# Side-chain changes in a minibinder for a bacterial ACT domain-containing protein

A protein surface that mixes hydrocarbon with charged and hydrogen-bonding groups poses a chemical problem: a binder must fit its shape while compensating for the water it displaces. Here such a surface, formed by a helix and neighboring strands and loops of a bacterial ACT domain-containing protein, faces a helical minibinder of 74 residues.

Target sequence: MSNWYMLTVVGRDRPGIVSQVTLALYKGGGNLGEASMVRLGGNFSIMLMVHYEGTAELLEKLISPVGDKLHLHIHIDSIKGALHQRLEPDVRISIYGADRAGIVAETTGVLVEAGLNILNLESDVGGSPTNPIYIMEIDGAARNGVDSIRVALDSVAKGKNIKISVTPINTLMG

Starting binder sequence: SQYFVNLVKRYGAKHFSKRQSRAFNRVIDKLAEGATDDEIEDMVAGDFFEKNGFSSRQIQTFFELLMKLRNALQ

Folding the sequences together gives this model.
Amino acid sequence: MSNWYMLTVVGRDRPGIVSQVTLALYKGGGNLGEASMVRLGGNFSIMLMVHYEGTAELLEKLISPVGDKLHLHIHIDSIKGALHQRLEPDVRISIYGADRAGIVAETTGVLVEAGLNILNLESDVGGSPTNPIYIMEIDGAARNGVDSIRVALDSVAKGKNIKISVTPINTLMG
Amino acid sequence: SQYFVNLVKRYGAKHFSKRQSRAFNRVIDKLAEGATDDEIEDMVAGDFFEKNGFSSRQIQTFFELLMKLRNALQ
Repeated sequence: MSNWYMLTVVGRDRPGIVSQVTLALYKGGGNLGEASMVRLGGNFSIMLMVHYEGTAELLEKLISPVGDKLHLHIHIDSIKGALHQRLEPDVRISIYGADRAGIVAETTGVLVEAGLNILNLESDVGGSPTNPIYIMEIDGAARNGVDSIRVALDSVAKGKNIKISVTPINTLMG
Repeated sequence: SQYFVNLVKRYGAKHFSKRQSRAFNRVIDKLAEGATDDEIEDMVAGDFFEKNGFSSRQIQTFFELLMKLRNALQ
């Protein structure tokens, strides 16, 4: 049985969070997989994939002293089998437009139906306070090829004031 | 073996500055010499990462590589 866990660590941003968490995992015999880190509004969060031969209870005992010391909220989830497998994106999709309810939901639904496995989605607001521009960037794996993605997005963009670009992600990863 | 040590150091050099690599390589060498977990902890304690300028992303990479080497030496 694979013993993969996802650690979610959240708290006020302060020096030493990553070093103390990863050192504790090192000392406990853990191995790191994929990780994602975000800083928002003076807070820090990190999601870590960890391979650990012990139980979730033992992993919690291993890491809880760090959480107590640094006043962090730490949550541990057991991860089943193939869910820890990494997929590499082969396409990037950028969508720009006025803030319209449903644009995000409509575009992601259309993309999934066209065979896109969405691996990352970020949205932001650019432009000016009186003329905002909403930006959505999607990285994914196009199971049915990039042309299927372009066709699907053409149907979404038709008659709407949005700009969409579809860019293959370079295979130089190998 | 020395092969895995060299591989880890080369990968580290792609992510770390010269100063950071010297600090990283010292820890890698100690692990390869059989340093205990307590000895490794002592080397990276306190302001080690701060004074060598490691970012949060680099610290995660640091320990990921250290863990990979430990597994390869078993």

All structures and outcomes here are computed rather than measured, and real binding may differ. Each variant makes one change to the working design, the best binder predicted so far.

## F63Q

Binder Phe63, in helix 5, rests against Thr22, Leu23 and Tyr26 of the target helix. Versus the working design, the F63Q variant is predicted to be much the weaker binder. No reliable binding arrangement emerges, perhaps because a polar amide cannot replace the ring's broad nonpolar surface. Phe63 stays.

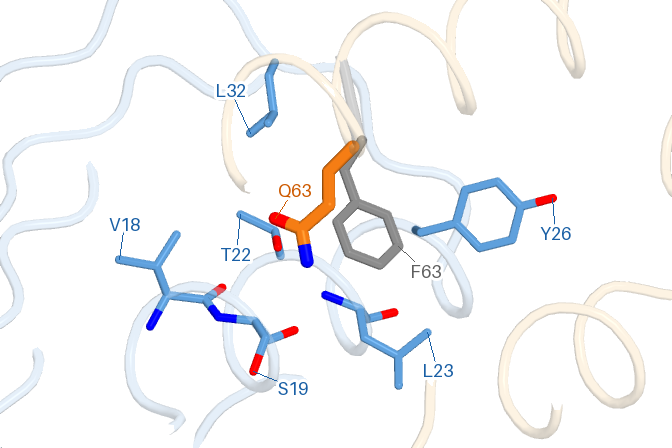
F63Q overlaid on the earlier pose, with the old side chain gray, the new one orange and target residues, including Thr22, Leu23 and Tyr26, blue. Here and below, any dashes link polar atoms that lie close in one sampled model; only those that persist from model to model count as bonds in the text.

## D37P

Asp37, in binder helix 3, lies against target Tyr26. D37P is predicted to be favorable for binding. Proline leans on target Lys27 instead, and its rigid ring may steady this part of the helix. Pro37 enters the working design.

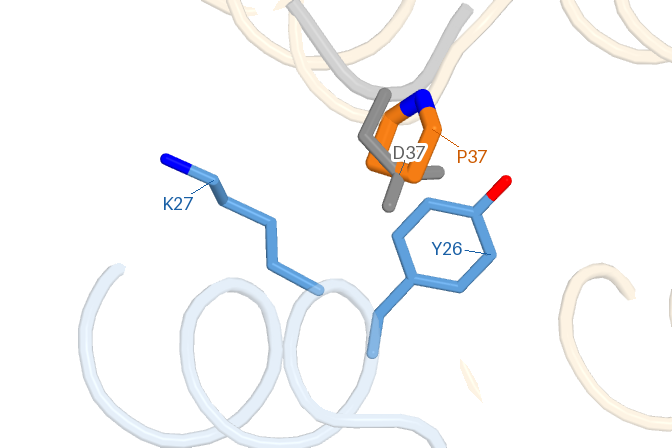
D37P beside target Tyr26 and Lys27.

## R70L

Arg70, in binder helix 5, hydrogen-bonds to target Asn31 and the backbone of Tyr26 and Gly30, while lying against Tyr26 and Gly29. The expected effect of R70L on binding is a large decrease. The variant cannot be placed with confidence, plausibly because leucine's side chain donates no hydrogen bonds. Arg70 is kept.

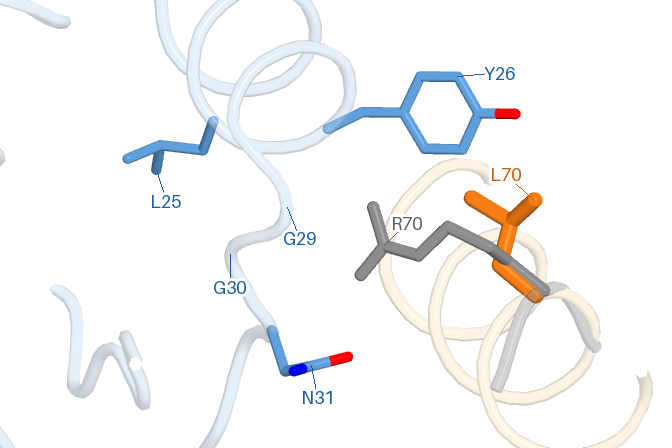
R70L overlaid on the earlier pose, near target Tyr26, Gly30 and Asn31.

## R57H

Arg57, in binder helix 5, forms a salt bridge with target Glu122. Once R57H is made, the modelled interaction is about as strong as before. Histidine loses the bridge and only grazes target Met37, suggesting that this ion pair adds little. The working design retains Arg57.

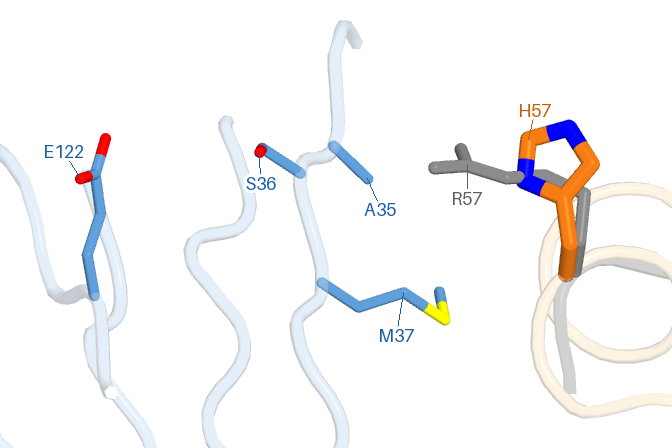
R57H with target Met37 and Glu122.

## S56I

Ser56, in binder helix 5, touches target Val18 and hydrogen-bonds to Arg39. As a variant of the working design, S56I is predicted to be a far weaker binder. Isoleucine contacts target Val18, Met37 and Arg39 but forfeits the hydrogen bond, probably leaving the arginine's charge against hydrocarbon. The change is dropped.

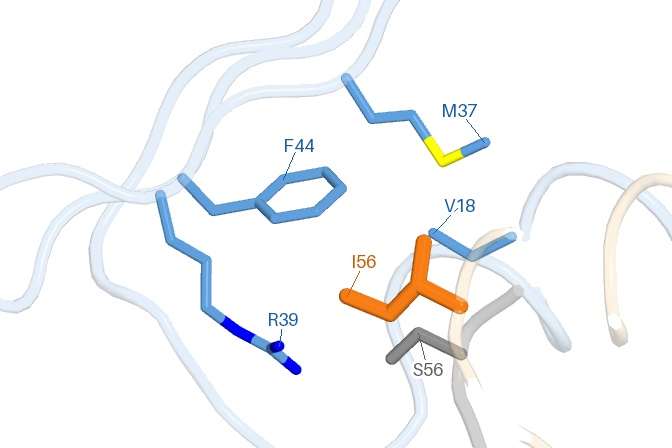
S56I among target Val18, Met37 and Arg39.

## D38N

Asp38, in binder helix 3, makes a salt bridge with target Lys27. For D38N, computed binding is roughly steady. Asparagine scarcely reaches the lysine, but binder Glu41 also pairs with Lys27 and may suffice. Asp38 remains.

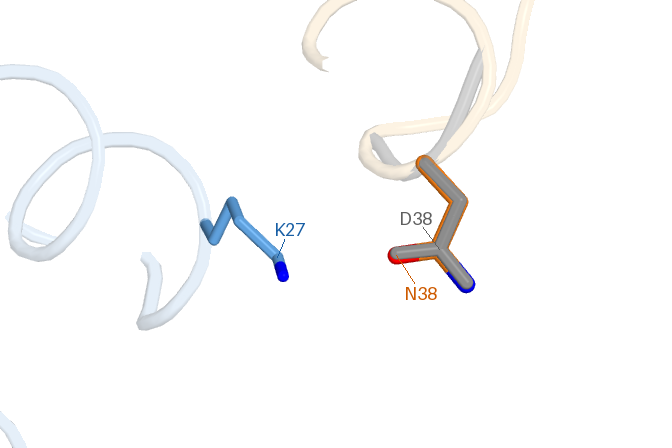
D38N beside target Lys27.

## S56D

Aspartate replaces binder Ser56, the neighbor of target Val18 and hydrogen-bond partner of Arg39. Versus the working design, the S56D variant is expected to be the stronger binder. Aspartate keeps the Val18 contact, adds target Met37 and forms a salt bridge with Arg39. A carboxylate probably complements the positive guanidinium group better than a neutral hydroxyl, whereas isoleucine offers it no polar partner. Asp56 is carried forward with Pro37.

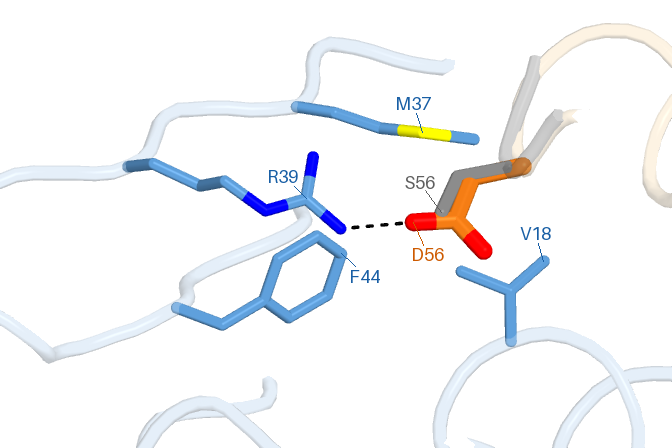
S56D with target Val18, Met37 and Arg39.

## F49T

Phe49, in binder helix 4, sits against target Ser19. F49T is predicted to be highly unfavorable for binding. Threonine makes no lasting target contact, and binder Val44 loses touch with target Leu23. The ring may therefore support the surrounding interface as well as cover the target. Phe49 stays.

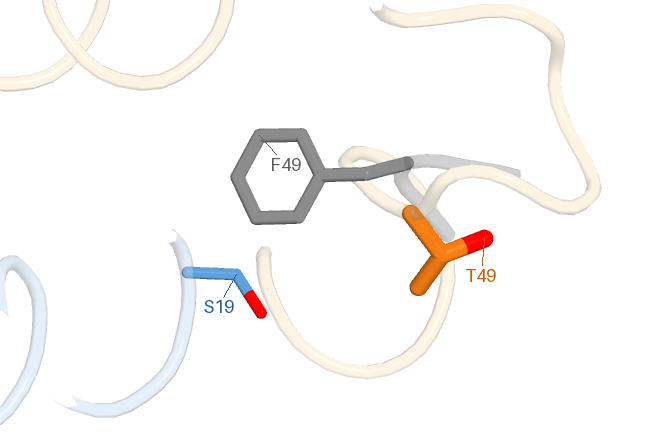
F49T near target Ser19.

## N71L

Asn71, in binder helix 5, hydrogen-bonds to target Asn31. The expected effect of N71L on binding is essentially none. Leucine merely brushes Asn31, so the lost bond seems dispensable, perhaps because water can replace it. The working design keeps Asn71.

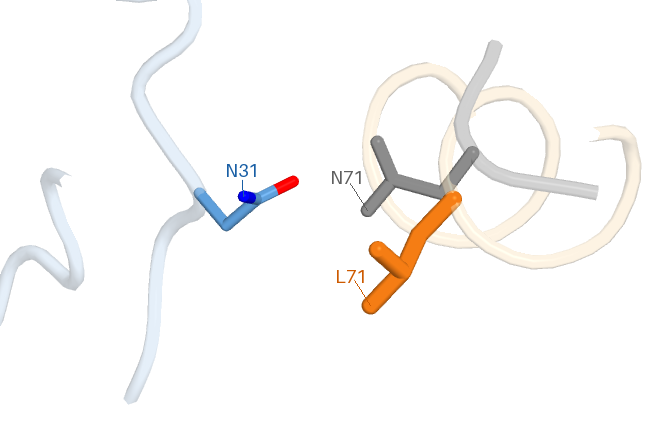
N71L beside target Asn31.

## R70M

Methionine replaces binder Arg70, which bonds to target Asn31 and the backbone of Tyr26 and Gly30. Once R70M is made, the predicted interaction is severely undermined. As with leucine, the binder's placement is uncertain, which suggests that a long, flexible chain is insufficient without the guanidinium group. Arg70 remains.

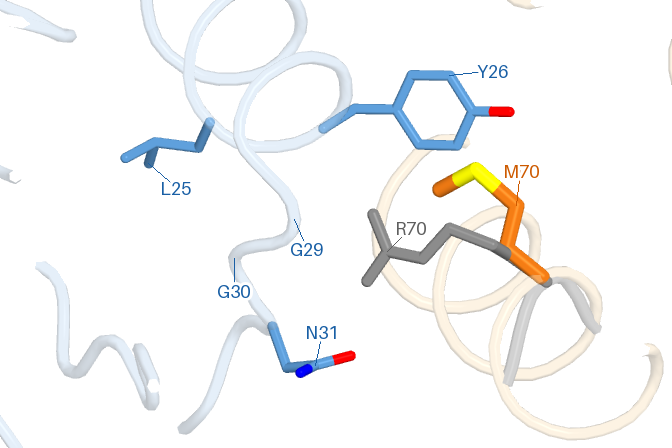
R70M overlaid on the earlier pose, near target Tyr26, Gly30 and Asn31.

## N71K

Lysine replaces binder Asn71, a hydrogen-bond partner of target Asn31. As a variant of the working design, N71K is predicted to be about equally effective. Lysine makes only glancing contact with Asn31, and binder Arg70 loses its own bond to that residue. Hydrogen bonds to Asn31 thus appear to matter little. The change is not adopted.

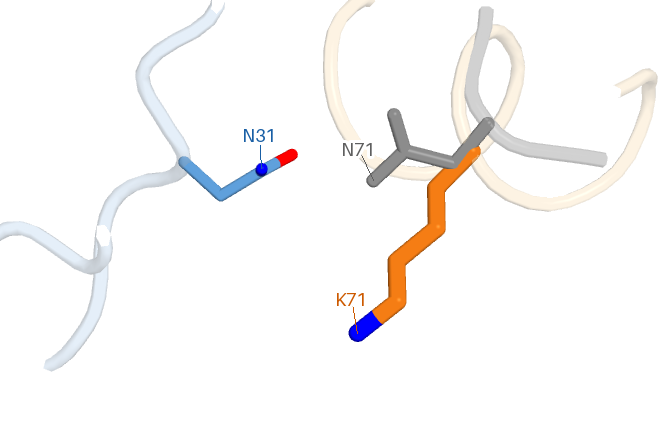
N71K beside target Asn31.

## I59F

Ile59, in binder helix 5, nestles against target Val18 and Ser19. For I59F, computed binding is much lower. Phenylalanine touches the same residues, but binder Gln60 loses contact with target Met37. The larger ring may fit poorly and displace its neighbors. Ile59 is kept.

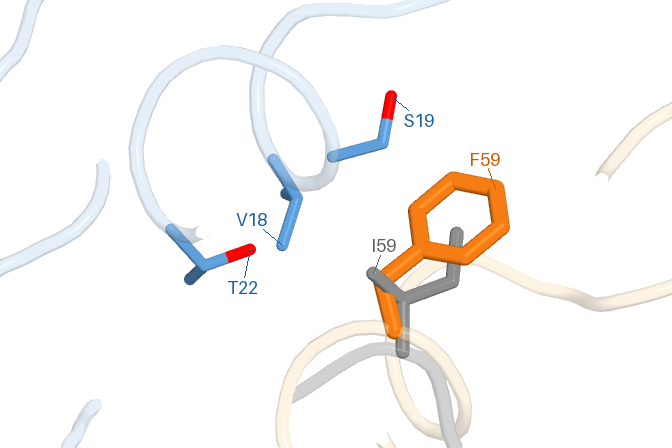
I59F with target Val18, Ser19 and Thr22.

## D56L

Binder Asp56 touches target Val18 and Met37 and pairs with Arg39. Versus the working design, the D56L variant is predicted to be by far the weaker binder. Leucine contacts all of these and target Phe44 too, but cannot form the salt bridge. As with isoleucine, added nonpolar contact apparently fails to compensate for depriving Arg39 of a polar partner. Asp56 stays.

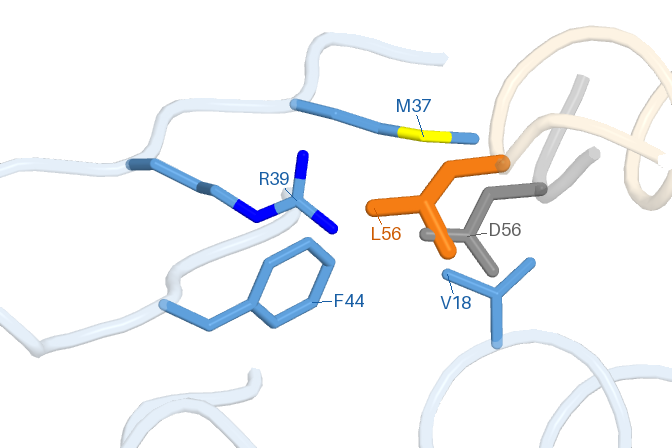
D56L among target Val18, Met37, Arg39 and Phe44.

## R70I

Isoleucine replaces binder Arg70, which reaches target Tyr26, Gly29, Gly30 and Asn31. R70I is predicted to be strongly unfavorable for binding. Again no dependable arrangement results. Leucine, methionine and isoleucine differ in shape but all lack side-chain donors. Since the Asn31 bond seems expendable in N71K, the bonds to the target backbone are the likelier requirement. Arg70 is retained.

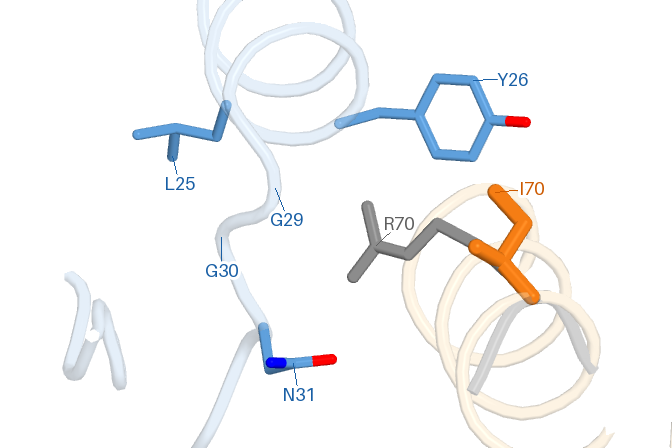
R70I overlaid on the earlier pose, near target Tyr26, Gly29, Gly30 and Asn31.

## Q60L

Gln60, in binder helix 5, lies on target strand residues Ala35 and Met37. The expected effect of Q60L on binding is an increase. Leucine keeps Met37 and exchanges Ala35 for target Val18 and Ile46. These nonpolar neighbors probably suit hydrocarbon better than an amide, which is costly to remove from water. Leu60 joins the working design.

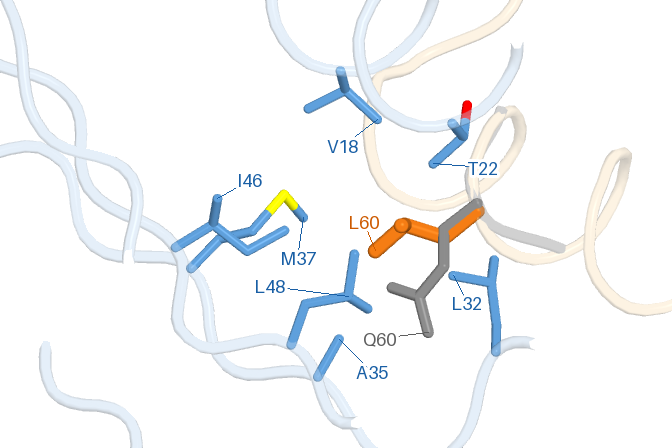
Q60L, with the old binder overlaid on the new pose, among target Val18, Ala35, Met37 and Ile46.

## I40Q

Ile40, in binder helix 3, rests on target Tyr26. Once I40Q is made, the modelled interaction is weakened. Glutamine still touches the tyrosine and adds a hydrogen bond to it, but that bond probably does not repay the loss of nonpolar cover on the ring. Ile40 stays.

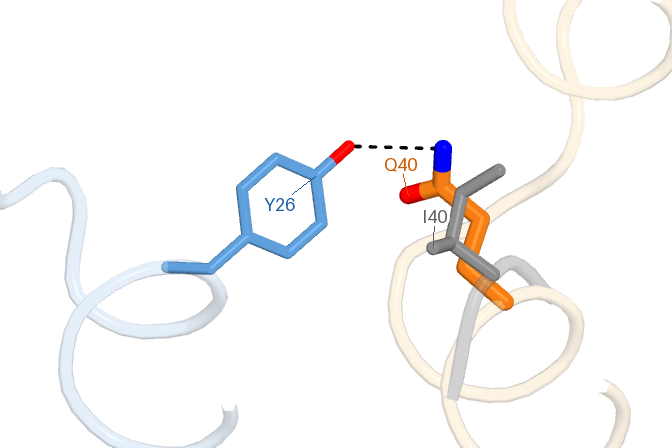
I40Q beside target Tyr26.

## K68R

Lys68, in binder helix 5, sits near the like charge of target Arg86. As a variant of the working design, K68R is expected to bind about equally well. Arginine just grazes target Met173 and keeps the positive charge, so the local chemistry probably changes little. Lys68 remains.

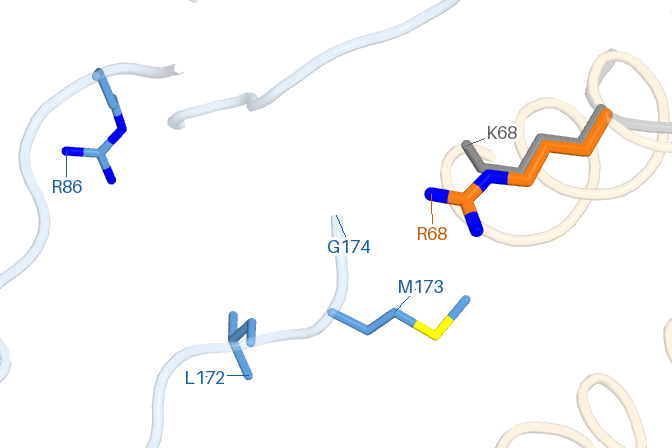
K68R with target Arg86 and Met173.

## D37P, S56D and Q60L together

The best design overall combines D37P, S56D and Q60L. It is predicted to bind far better than the starting design, and its interface is modelled with confidence.

Final binder sequence: SQYFVNLVKRYGAKHFSKRQSRAFNRVIDKLAEGATPDEIEDMVAGDFFEKNGFSDRQILTFFELLMKLRNALQ

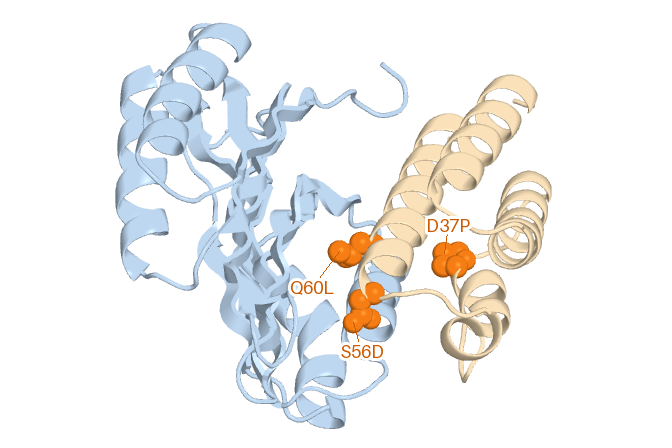
The final complex, with the target pale blue, the binder pale orange and the side chains changed by D37P, S56D and Q60L as orange spheres.

The predictions favor a nonpolar center on binder helix 5, with aromatic Phe63 against the target helix, aliphatic Ile59 against target Val18 and Ser19, and Leu60 among target Val18, Met37 and Ile46. Binder Ile40 and Phe49 extend this surface, and proline suits position 37. Binder Met67 also lies across the site, although no variant tests it.

Flanking that center, the predictions favor specific polar partners: a carboxylate at binder position 56 for target Arg39, and arginine at position 70 for the target backbone at Tyr26 and Gly30. Binder positions 38, 57, 68 and 71 tolerate the changes tried. The choices to avoid, on these predictions, are nonpolar side chains at 56 or 70, polar replacements at 40, 49 or 63, and a bulky ring at 59.